A glutamate sits on a loop of the target, just ahead of a proline and a pair of cysteines, with a helix end and a strand nearby. The target is an HMA domain-containing protein from Bacillaceae, and the binder is a nanobody, numbered sequentially rather than by an antibody scheme. All structures and binding changes here come from computation, and none has been checked by measurement.

Target sequence: MMKAVLQIEPLGCAGCVKKIEDHLSQLNGVKSVNVFPQLGKVRMVFDQTKVNEERLEKTMSTLGFPVISIRN

Starting nanobody: EVQLVESGGGLVQAGGSLRLSCAASGRTSSILTMGWFRQAPGKERTFVARIVVSNGYTYYADSVKGRFTISRDNAKNTVYLQMNSLKPEDTAIYYCAAIVRTSSRSASRYWGQGTQVTVSS

Co-folded model of the target and the binder:
């Protein structure tokens, strides 16, 4: 299992949080998704043999929440 | 390498309307999102609205939903914030923001200088 924190712009809407949680959680290999909207952080736990950071970043970009940086 | 210039702030009575503009210049082809944040006196800068350049999706803070509308003129690299039904609580400095792609996995946030909006009761 691998941990990552995706930095995005801060969010101010509950629908934004739910959209992010729902789409990331459906990816095969994602174990947990925690969104901190005022900080603009998405904390992830995932199986790195099934999903990688590039796939997480692309998912966020497609939703319209571009990833500024990733920390492990 | 991206500059953002806001305009359209001012003094307005409660219930009134204002339209803010933000013109982007420089390396505008790498802009991923544009949007607005605001900062009231003594408070932190908070999200107001965002528009996604590639698909036009818009997002709003719950406190402004239904009253504010963000839009973009692609030809001019300009975003607008139409603010209707203004309340004294909307009084703040409004900042334009852009997220600009810097590499395949990173981006940078750019800010304008801000424009004052004052809503009197």
């Amino acid at each position: 299992m691998m941990k990552a924190v995706l930095q995005i712009e801060p969010l101010g809407c509950a629908g934004c949080v739910k959209k992010i949680e729902d789409h990331l959680s459906q990816l095969n290999g994602v174990k947990s998704v925690n969104v901190f909207p005022q900080l603009g952080k998405v904390r992830m736990v995932f199986d790195q043999t099934k999903v990688n950071e590039e796939r997480l970043e692309k998912t966020m970009s497609t939703l319209g929440f571009p990833v500024i940086s990733i920390r492990n | 390498e991206v500059q953002l210039v806001e305009s359209g702030g001012g003094l307005v009575q409660a219930g009134g309307s204002l339209r803010l503009s933000c013109a982007a210049s420089g390396r505008t082809s790498s802009i991923l999102t544009m949007g607005w944040f605001r900062q009231a006196p003594g408070k932190e800068r908070t999200f107001v609205a965002r528009i996604v350049v590639s698909n036009g999706y818009t997002y709003y803070a719950d406190s402004v939903k239904g009253r504010f509308t963000i839009s973009r003129d692609n030809a001019k690299n300009t975003v607008y914030l139409q603010m209707n039904s203004l309340k004294p609580e909307d009084t703040a400095i409004y900042y334009c923001a852009a997220i600009v792609r810097t590499s395949s996995r990173s981006a940078s946030r750019y800010w304008g200088q801000g424009t004052q909006v004052t809503v009197s009761s």

In the starting model, the binder's CDR2 forms a salt bridge from Arg50 to target Glu9, CDR1 rests on target Pro66, and CDR3 reaches target Ile68, Glu54 and Glu57. Every mutation is in the binder. Each variant is built on and compared with the reference, the best design so far, and its mutations carry forward only if it becomes the new reference.

What happens to binding if we go with Arg105Tyr? It is predicted to weaken. Arg105, in CDR3, forms a salt bridge with target Glu54, and with tyrosine the complex cannot be modelled reliably. A neutral ring cannot pair with a carboxylate as arginine does, which may explain the loss.

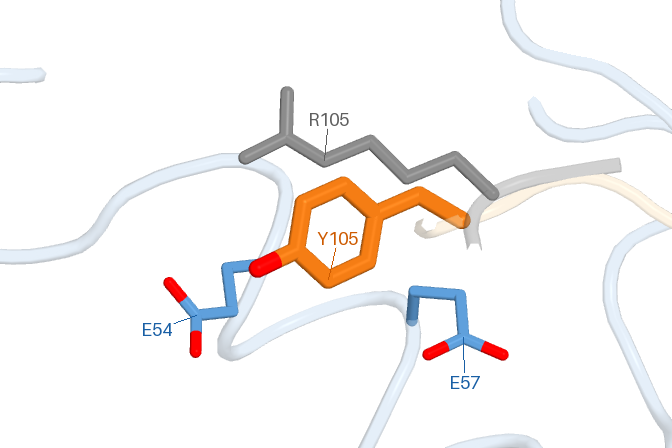
Arg105Tyr near target Glu54 and Glu57, with the old side chain gray, the new one orange and target residues blue. Here and below, any dashes link polar atoms that lie close in one sampled model; a bond that most other predictions lack is treated as absent in the text.

If Leu32Gly/Ala107Ser were made, would binding suffer? Yes, the predicted loss is large. Leu32 in CDR1 lies against target Pro66, while Ala107 in CDR3 shares a backbone hydrogen bond with target Ile68. The variant finds no dependable binding position. Glycine removes a hydrophobic side chain and serine adds polarity, so either could be responsible.

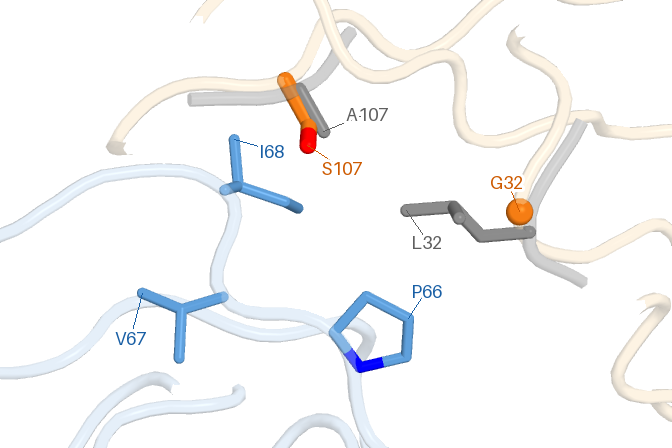
Leu32Gly/Ala107Ser with target Pro66, Val67 and Ile68.

True or false: Thr33Ser/Arg101Leu changes binding very little. False; predicted binding deteriorates sharply, and the placement becomes uncertain. Thr33 in CDR1 touches target Pro66, and Arg101 in CDR3 pairs with target Glu57. Serine drops a methyl group and leucine gives up the charge, but their effects cannot be separated.

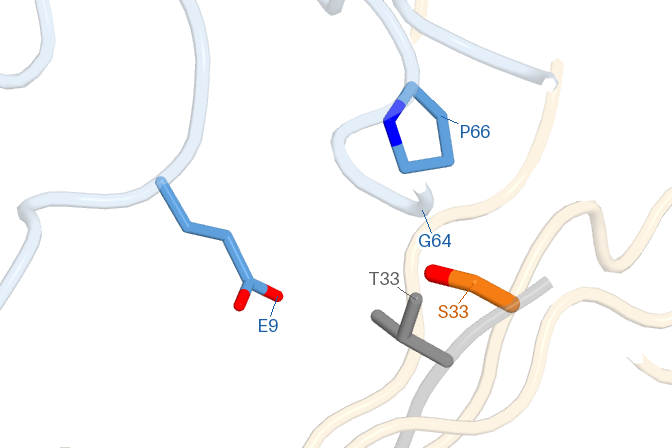
Thr33Ser with target Glu9, Gly64 and Pro66.

Can I order Tyr59Asp/Ile99Tyr without worrying about losing binding? Yes, binding is predicted to improve greatly, and this becomes the reference. In CDR2, Tyr59 touches target Cys16 and Phe65 and hydrogen-bonds to Lys19 and the Leu63 backbone; the shorter Asp59 lies against target Cys13 and Cys16 instead. In CDR3, Tyr99 keeps the isoleucine's contacts with target Glu9 and Ile68 but trades Pro66 for Pro10.

The nanobody also shifts: its Leu32 and Thr33 leave target Pro66, and Thr33 gains a hydrogen bond to target Glu9. A better seat on the glutamate's loop may explain the gain, though neither mutation can claim it alone.

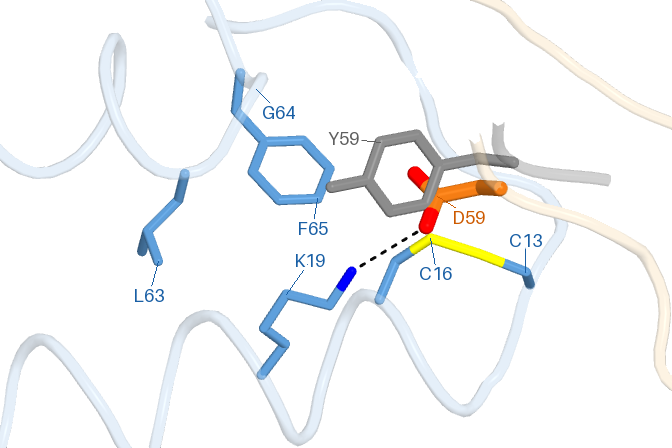
Tyr59Asp with target Cys13, Cys16, Lys19, Leu63 and Phe65.

What does Thr33Ile/Tyr99Val do to binding? It makes predicted binding much weaker, leaving no trustworthy arrangement. Isoleucine lacks the hydroxyl that Thr33 offers target Glu9, and valine has far less surface than Tyr99 to spread over target Glu9, Pro10 and Ile68. Both losses may contribute.

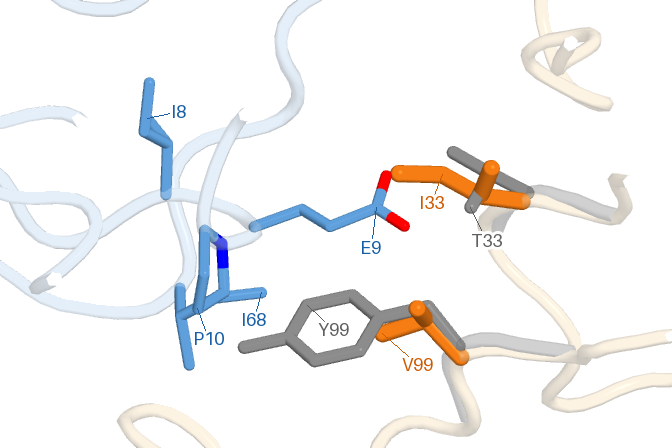
Thr33Ile/Tyr99Val laid onto the reference pose, with target Ile8, Glu9, Pro10 and Ile68.

Would binding suffer with Tyr99Arg? Yes, heavily, according to the prediction, which no longer settles on a complex. A positive charge near target Glu9 sounds attractive, but the tyrosine also covers target Pro10 and Ile68. A long, charged side chain probably suits that partly nonpolar spot poorly.

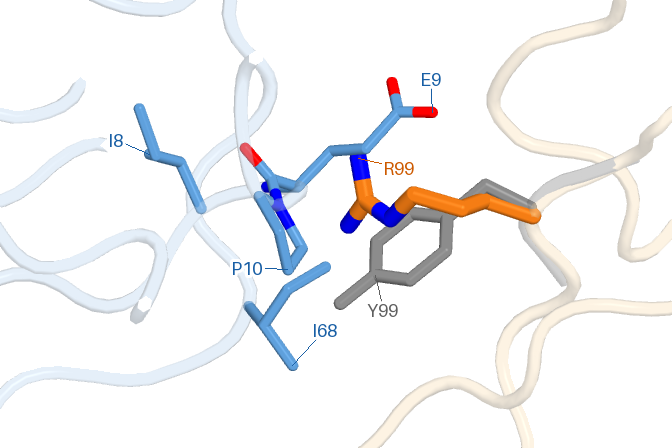
Tyr99Arg laid onto the reference pose, with target Ile8, Glu9, Pro10 and Ile68.

True or false: Arg50Gly makes little difference. False; computed binding falls steeply. In the reference, Arg50 pairs with target Glu9, hydrogen-bonds to the backbone of target Gly64 and leans on target Phe65, tying two loops together. Glycine has no side chain for any of this, which likely explains why the variant cannot be placed with confidence.

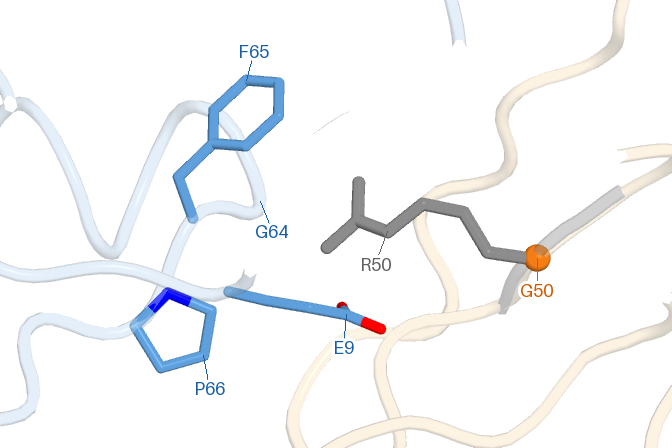
Arg50Gly laid onto the reference pose, with target Glu9, Gly64, Phe65 and Pro66.

Is Tyr57Asp/Arg109Lys safe to order? No, binding is expected to drop a long way. Tyr57 in CDR2 covers target Leu63 and Gly64, whereas aspartate makes no lasting contact. In CDR3, lysine keeps Arg109's salt bridge to target Glu9 but loses its hydrogen bond to the backbone of target Pro10. The nanobody shifts, and its Thr33 and Arg50 lose their bonds to that glutamate, so the damage seems to spread beyond the mutated positions.

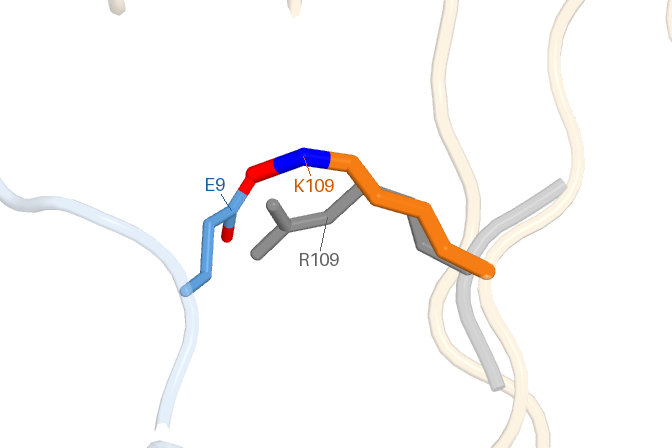
Arg109Lys beside target Glu9, with the old binder laid onto the new pose.

What happens if we go with Asp59Tyr/Tyr99Ala? Predicted binding gets much weaker, and no clear pose emerges. A bulky ring replaces the aspartate beside target Cys13 and Cys16, while a methyl group replaces the ring over target Pro10 and Ile68. This amounts to the starting design with alanine for Ile99, which suggests alanine offers too little there.

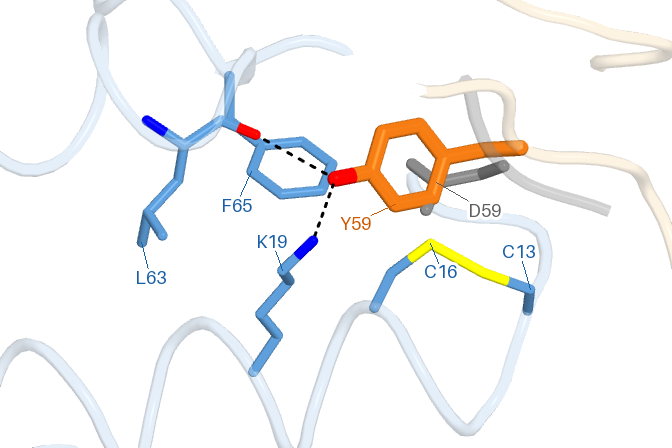
Asp59Tyr with target Cys13, Cys16, Lys19, Leu63 and Phe65.

If Arg50Ile/Asn55Gln were made, would binding suffer? Yes, the modelled loss is severe, with the binder's position left in doubt. Isoleucine can reproduce neither Arg50's salt bridge nor its hydrogen bond. Asn55 in CDR2 only grazes target Ser61, Thr62 and Gly64, so the arginine is the likelier cause, though glutamine is not tested alone.

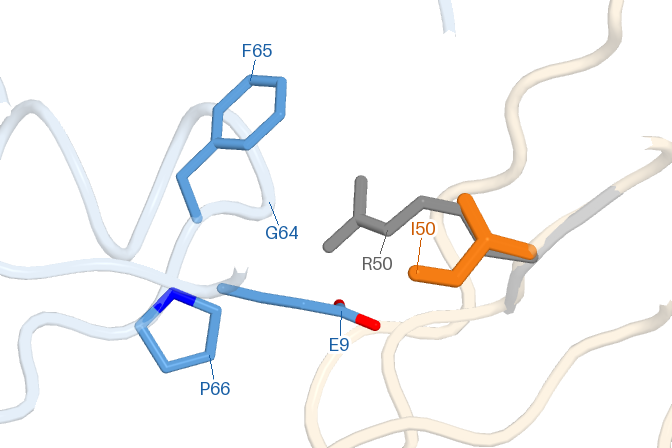
Arg50Ile laid onto the reference pose, with target Glu9, Gly64, Phe65 and Pro66.

True or false: Arg50Lys/Tyr99Leu leaves binding much as it is. False; it is predicted to deteriorate badly, and the complex is again unresolved. Lysine keeps the charge, but its single amino group may not bridge target Glu9 and Gly64 as arginine's broad guanidinium does. Leucine also replaces the ring beside target Pro10, so the blame cannot be assigned.

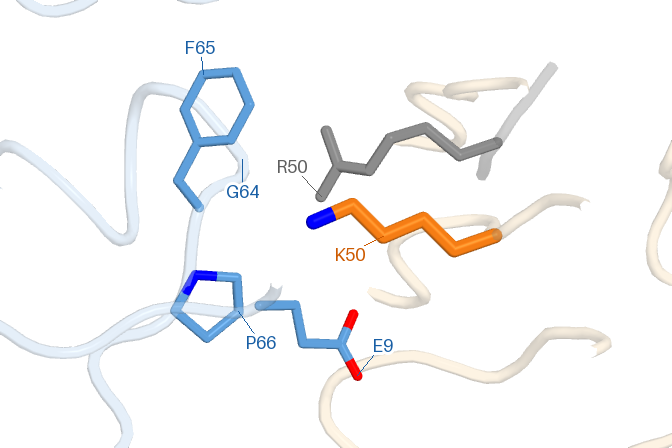
Arg50Lys with target Glu9, Gly64, Phe65 and Pro66.

Can I order Arg50Leu without risking binding? No, a large drop is predicted, with no credible docking. Leucine might still touch target Phe65, but offers nothing polar to target Glu9 or Gly64. Together with the glycine result, this suggests that position 50 needs arginine's polar head and that nonpolar bulk is no substitute.

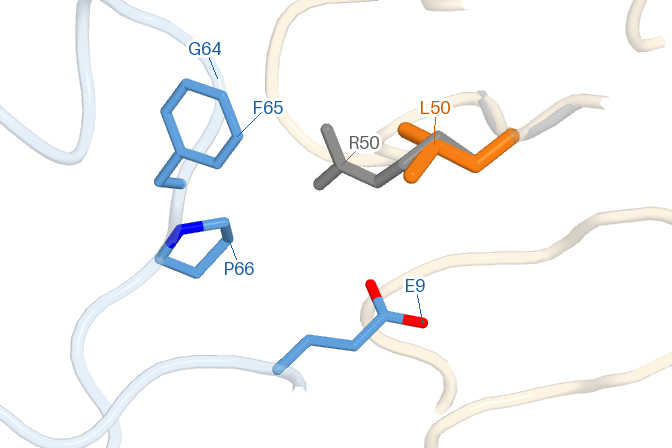
Arg50Leu laid onto the reference pose, with target Glu9, Gly64, Phe65 and Pro66.

What happens to binding with Val52Ala/Ser104Arg? It improves in the prediction, making this the new reference. In CDR2, Val52 touches target Gly64 and Pro66, and alanine keeps only Gly64. In CDR3, arginine merely brushes target Ile68, as serine does. Elsewhere, binder Leu32 regains target Pro66, and binder Asn55 hydrogen-bonds to the backbone of target Thr62. The smaller alanine may let its neighbours settle closer, but a contribution from the arginine cannot be excluded.

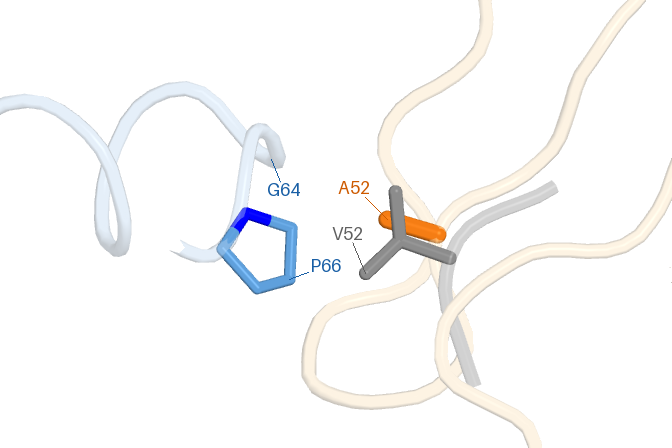
Val52Ala with target Gly64 and Pro66.

If Tyr99Arg were made in this reference, would binding suffer? Yes, predicted binding again falls sharply and the pose is unreliable. The tyrosine now touches target Ile8 as well as Glu9, Pro10 and Ile68. With binder Arg50 and Arg109 already paired to that glutamate, another positive charge may simply crowd them.

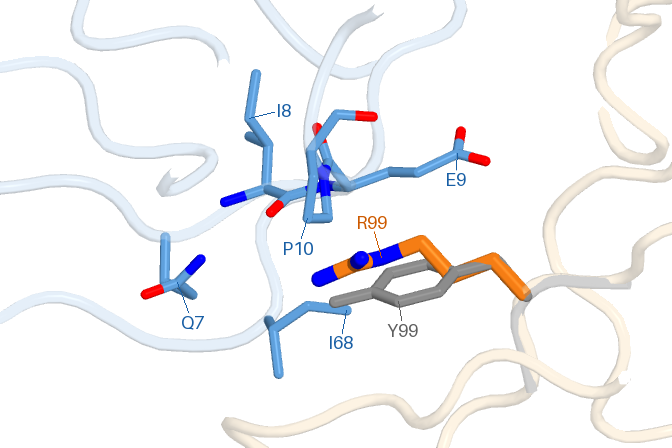
Tyr99Arg laid onto the reference pose, with target Gln7, Ile8, Glu9, Pro10 and Ile68.

True or false: Tyr57Ile changes binding very little. False; predicted binding improves, and the variant becomes the reference. The tyrosine here touches only target Leu63, while isoleucine reaches Gly64 too. Binder Arg109 loses some packing against target Glu9 but keeps its salt bridge. A compact hydrophobic side chain seems to fit this helix end better than a large ring.

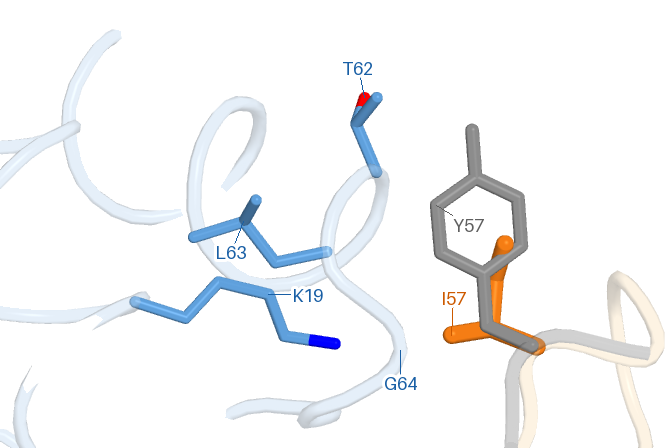
Tyr57Ile with target Lys19, Thr62, Leu63 and Gly64.

Could I order Thr58Ile/Tyr99Thr without losing binding? Yes, it is expected to hold roughly steady, so the reference stays. Thr58 in CDR2 only skims target Lys19, and isoleucine makes no consistent contact. Thr99 gives up target Ile8, Pro10 and Ile68 but gains a hydrogen bond to Glu9. That bond may offset the lost packing, so a ring is apparently not essential in this background.

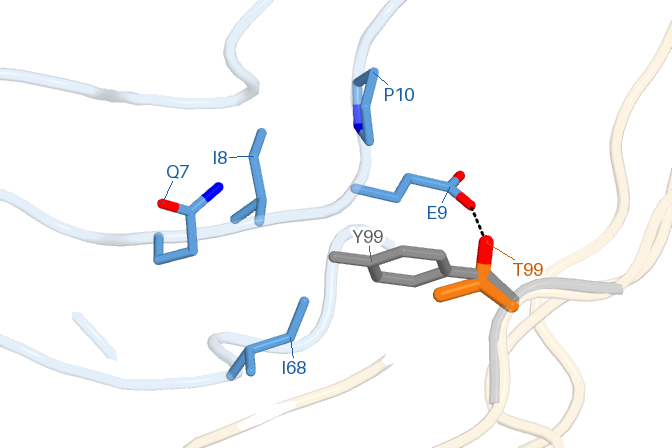
Tyr99Thr with target Gln7, Ile8, Glu9, Pro10 and Ile68.

What happens if we go with Ile57Tyr/Arg109Glu? Computed binding gets far weaker. Restoring tyrosine forfeits the contact with target Gly64 and undoes the previous gain. Glu109 loses both the salt bridge to target Glu9 and the hydrogen bond to target Pro10. Placing one negative charge near another probably deepens the loss.

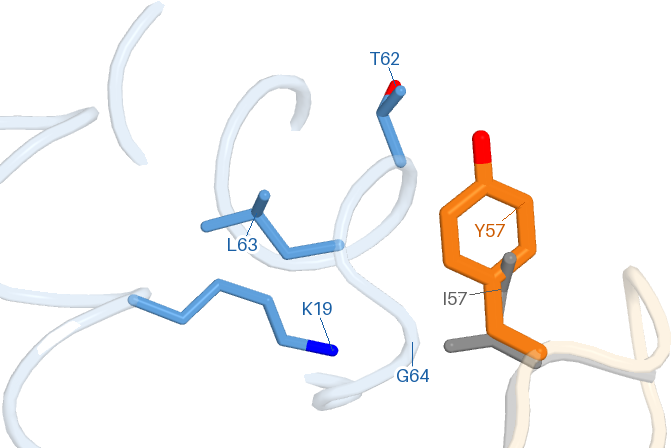
Ile57Tyr with target Lys19, Thr62, Leu63 and Gly64.

Would Ile57Tyr/Tyr99Leu make binding suffer? Yes, the predicted decline is large. Position 57 again loses target Gly64. Leu99 keeps target Glu9 and Ile68 but misses Ile8 and Pro10, while binder Arg105 slips off target Ser69 and binder Thr33 picks up target Pro66. Leucine likely adds to the cost, having neither tyrosine's reach nor threonine's hydrogen bond.

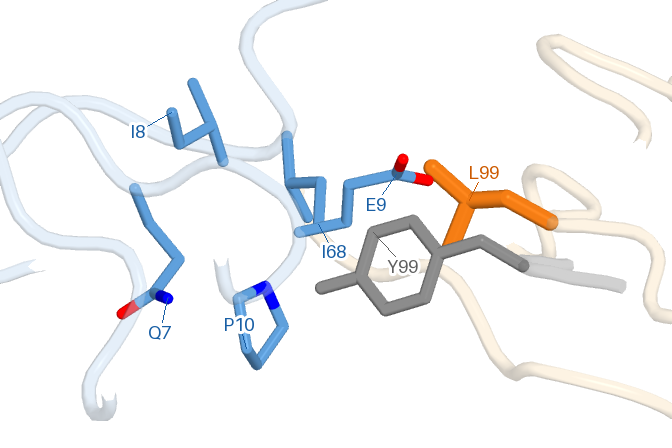
Tyr99Leu with target Gln7, Ile8, Glu9, Pro10 and Ile68.

True or false: Thr33Ser/Ser54Ile changes binding very little. True, by prediction, and the reference is kept. Serine preserves Thr33's hydrogen bond to target Glu9, though not its packing, suggesting that the hydroxyl matters more than the methyl. In CDR2, Ser54 has no regular partner, and isoleucine only brushes target Ser61 and Pro66. Binder Arg50 gains packing against target Glu9, while binder Leu32 loses target Pro66.

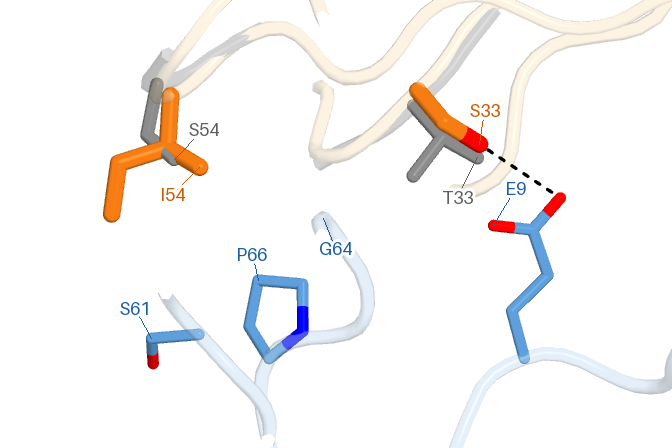
Thr33Ser/Ser54Ile with target Glu9, Ser61, Gly64 and Pro66.

The best design overall therefore carries Val52Ala/Tyr57Ile/Tyr59Asp/Ile99Tyr/Ser104Arg. It is predicted to bind far better than the start, with a confidently modelled interface.

Final nanobody: EVQLVESGGGLVQAGGSLRLSCAASGRTSSILTMGWFRQAPGKERTFVARIAVSNGITDYADSVKGRFTISRDNAKNTVYLQMNSLKPEDTAIYYCAAYVRTSRRSASRYWGQGTQVTVSS

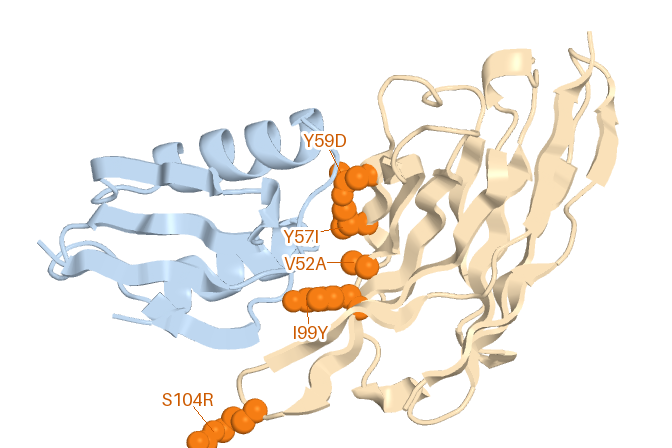
The whole final complex, with the target pale blue, the binder pale orange and the side chains that differ from the start as orange spheres.

Above all, the predictions favor a binder that surrounds target Glu9: arginines at binder positions 50 and 109 for salt bridges and backbone hydrogen bonds, and a small hydroxyl-bearing residue at 33. They favor tyrosine at 99, spanning target Ile8, Pro10 and Ile68, with threonine a possible alternative.

Around target Leu63 and Gly64, they favor isoleucine at binder position 57 and, less certainly, alanine at 52. Binder Asp59 suits the helix, touching target Cys16 and pairing with target Lys19 in the final model, while binder Arg101 and Arg105 hydrogen-bond to the backbone from target Val67 to Ile70.

They argue against replacing binder Arg50 and against arginine at 99. On the evidence of paired mutations, they also discourage acidic residues at 57 or 109, and smaller, purely nonpolar side chains at 99.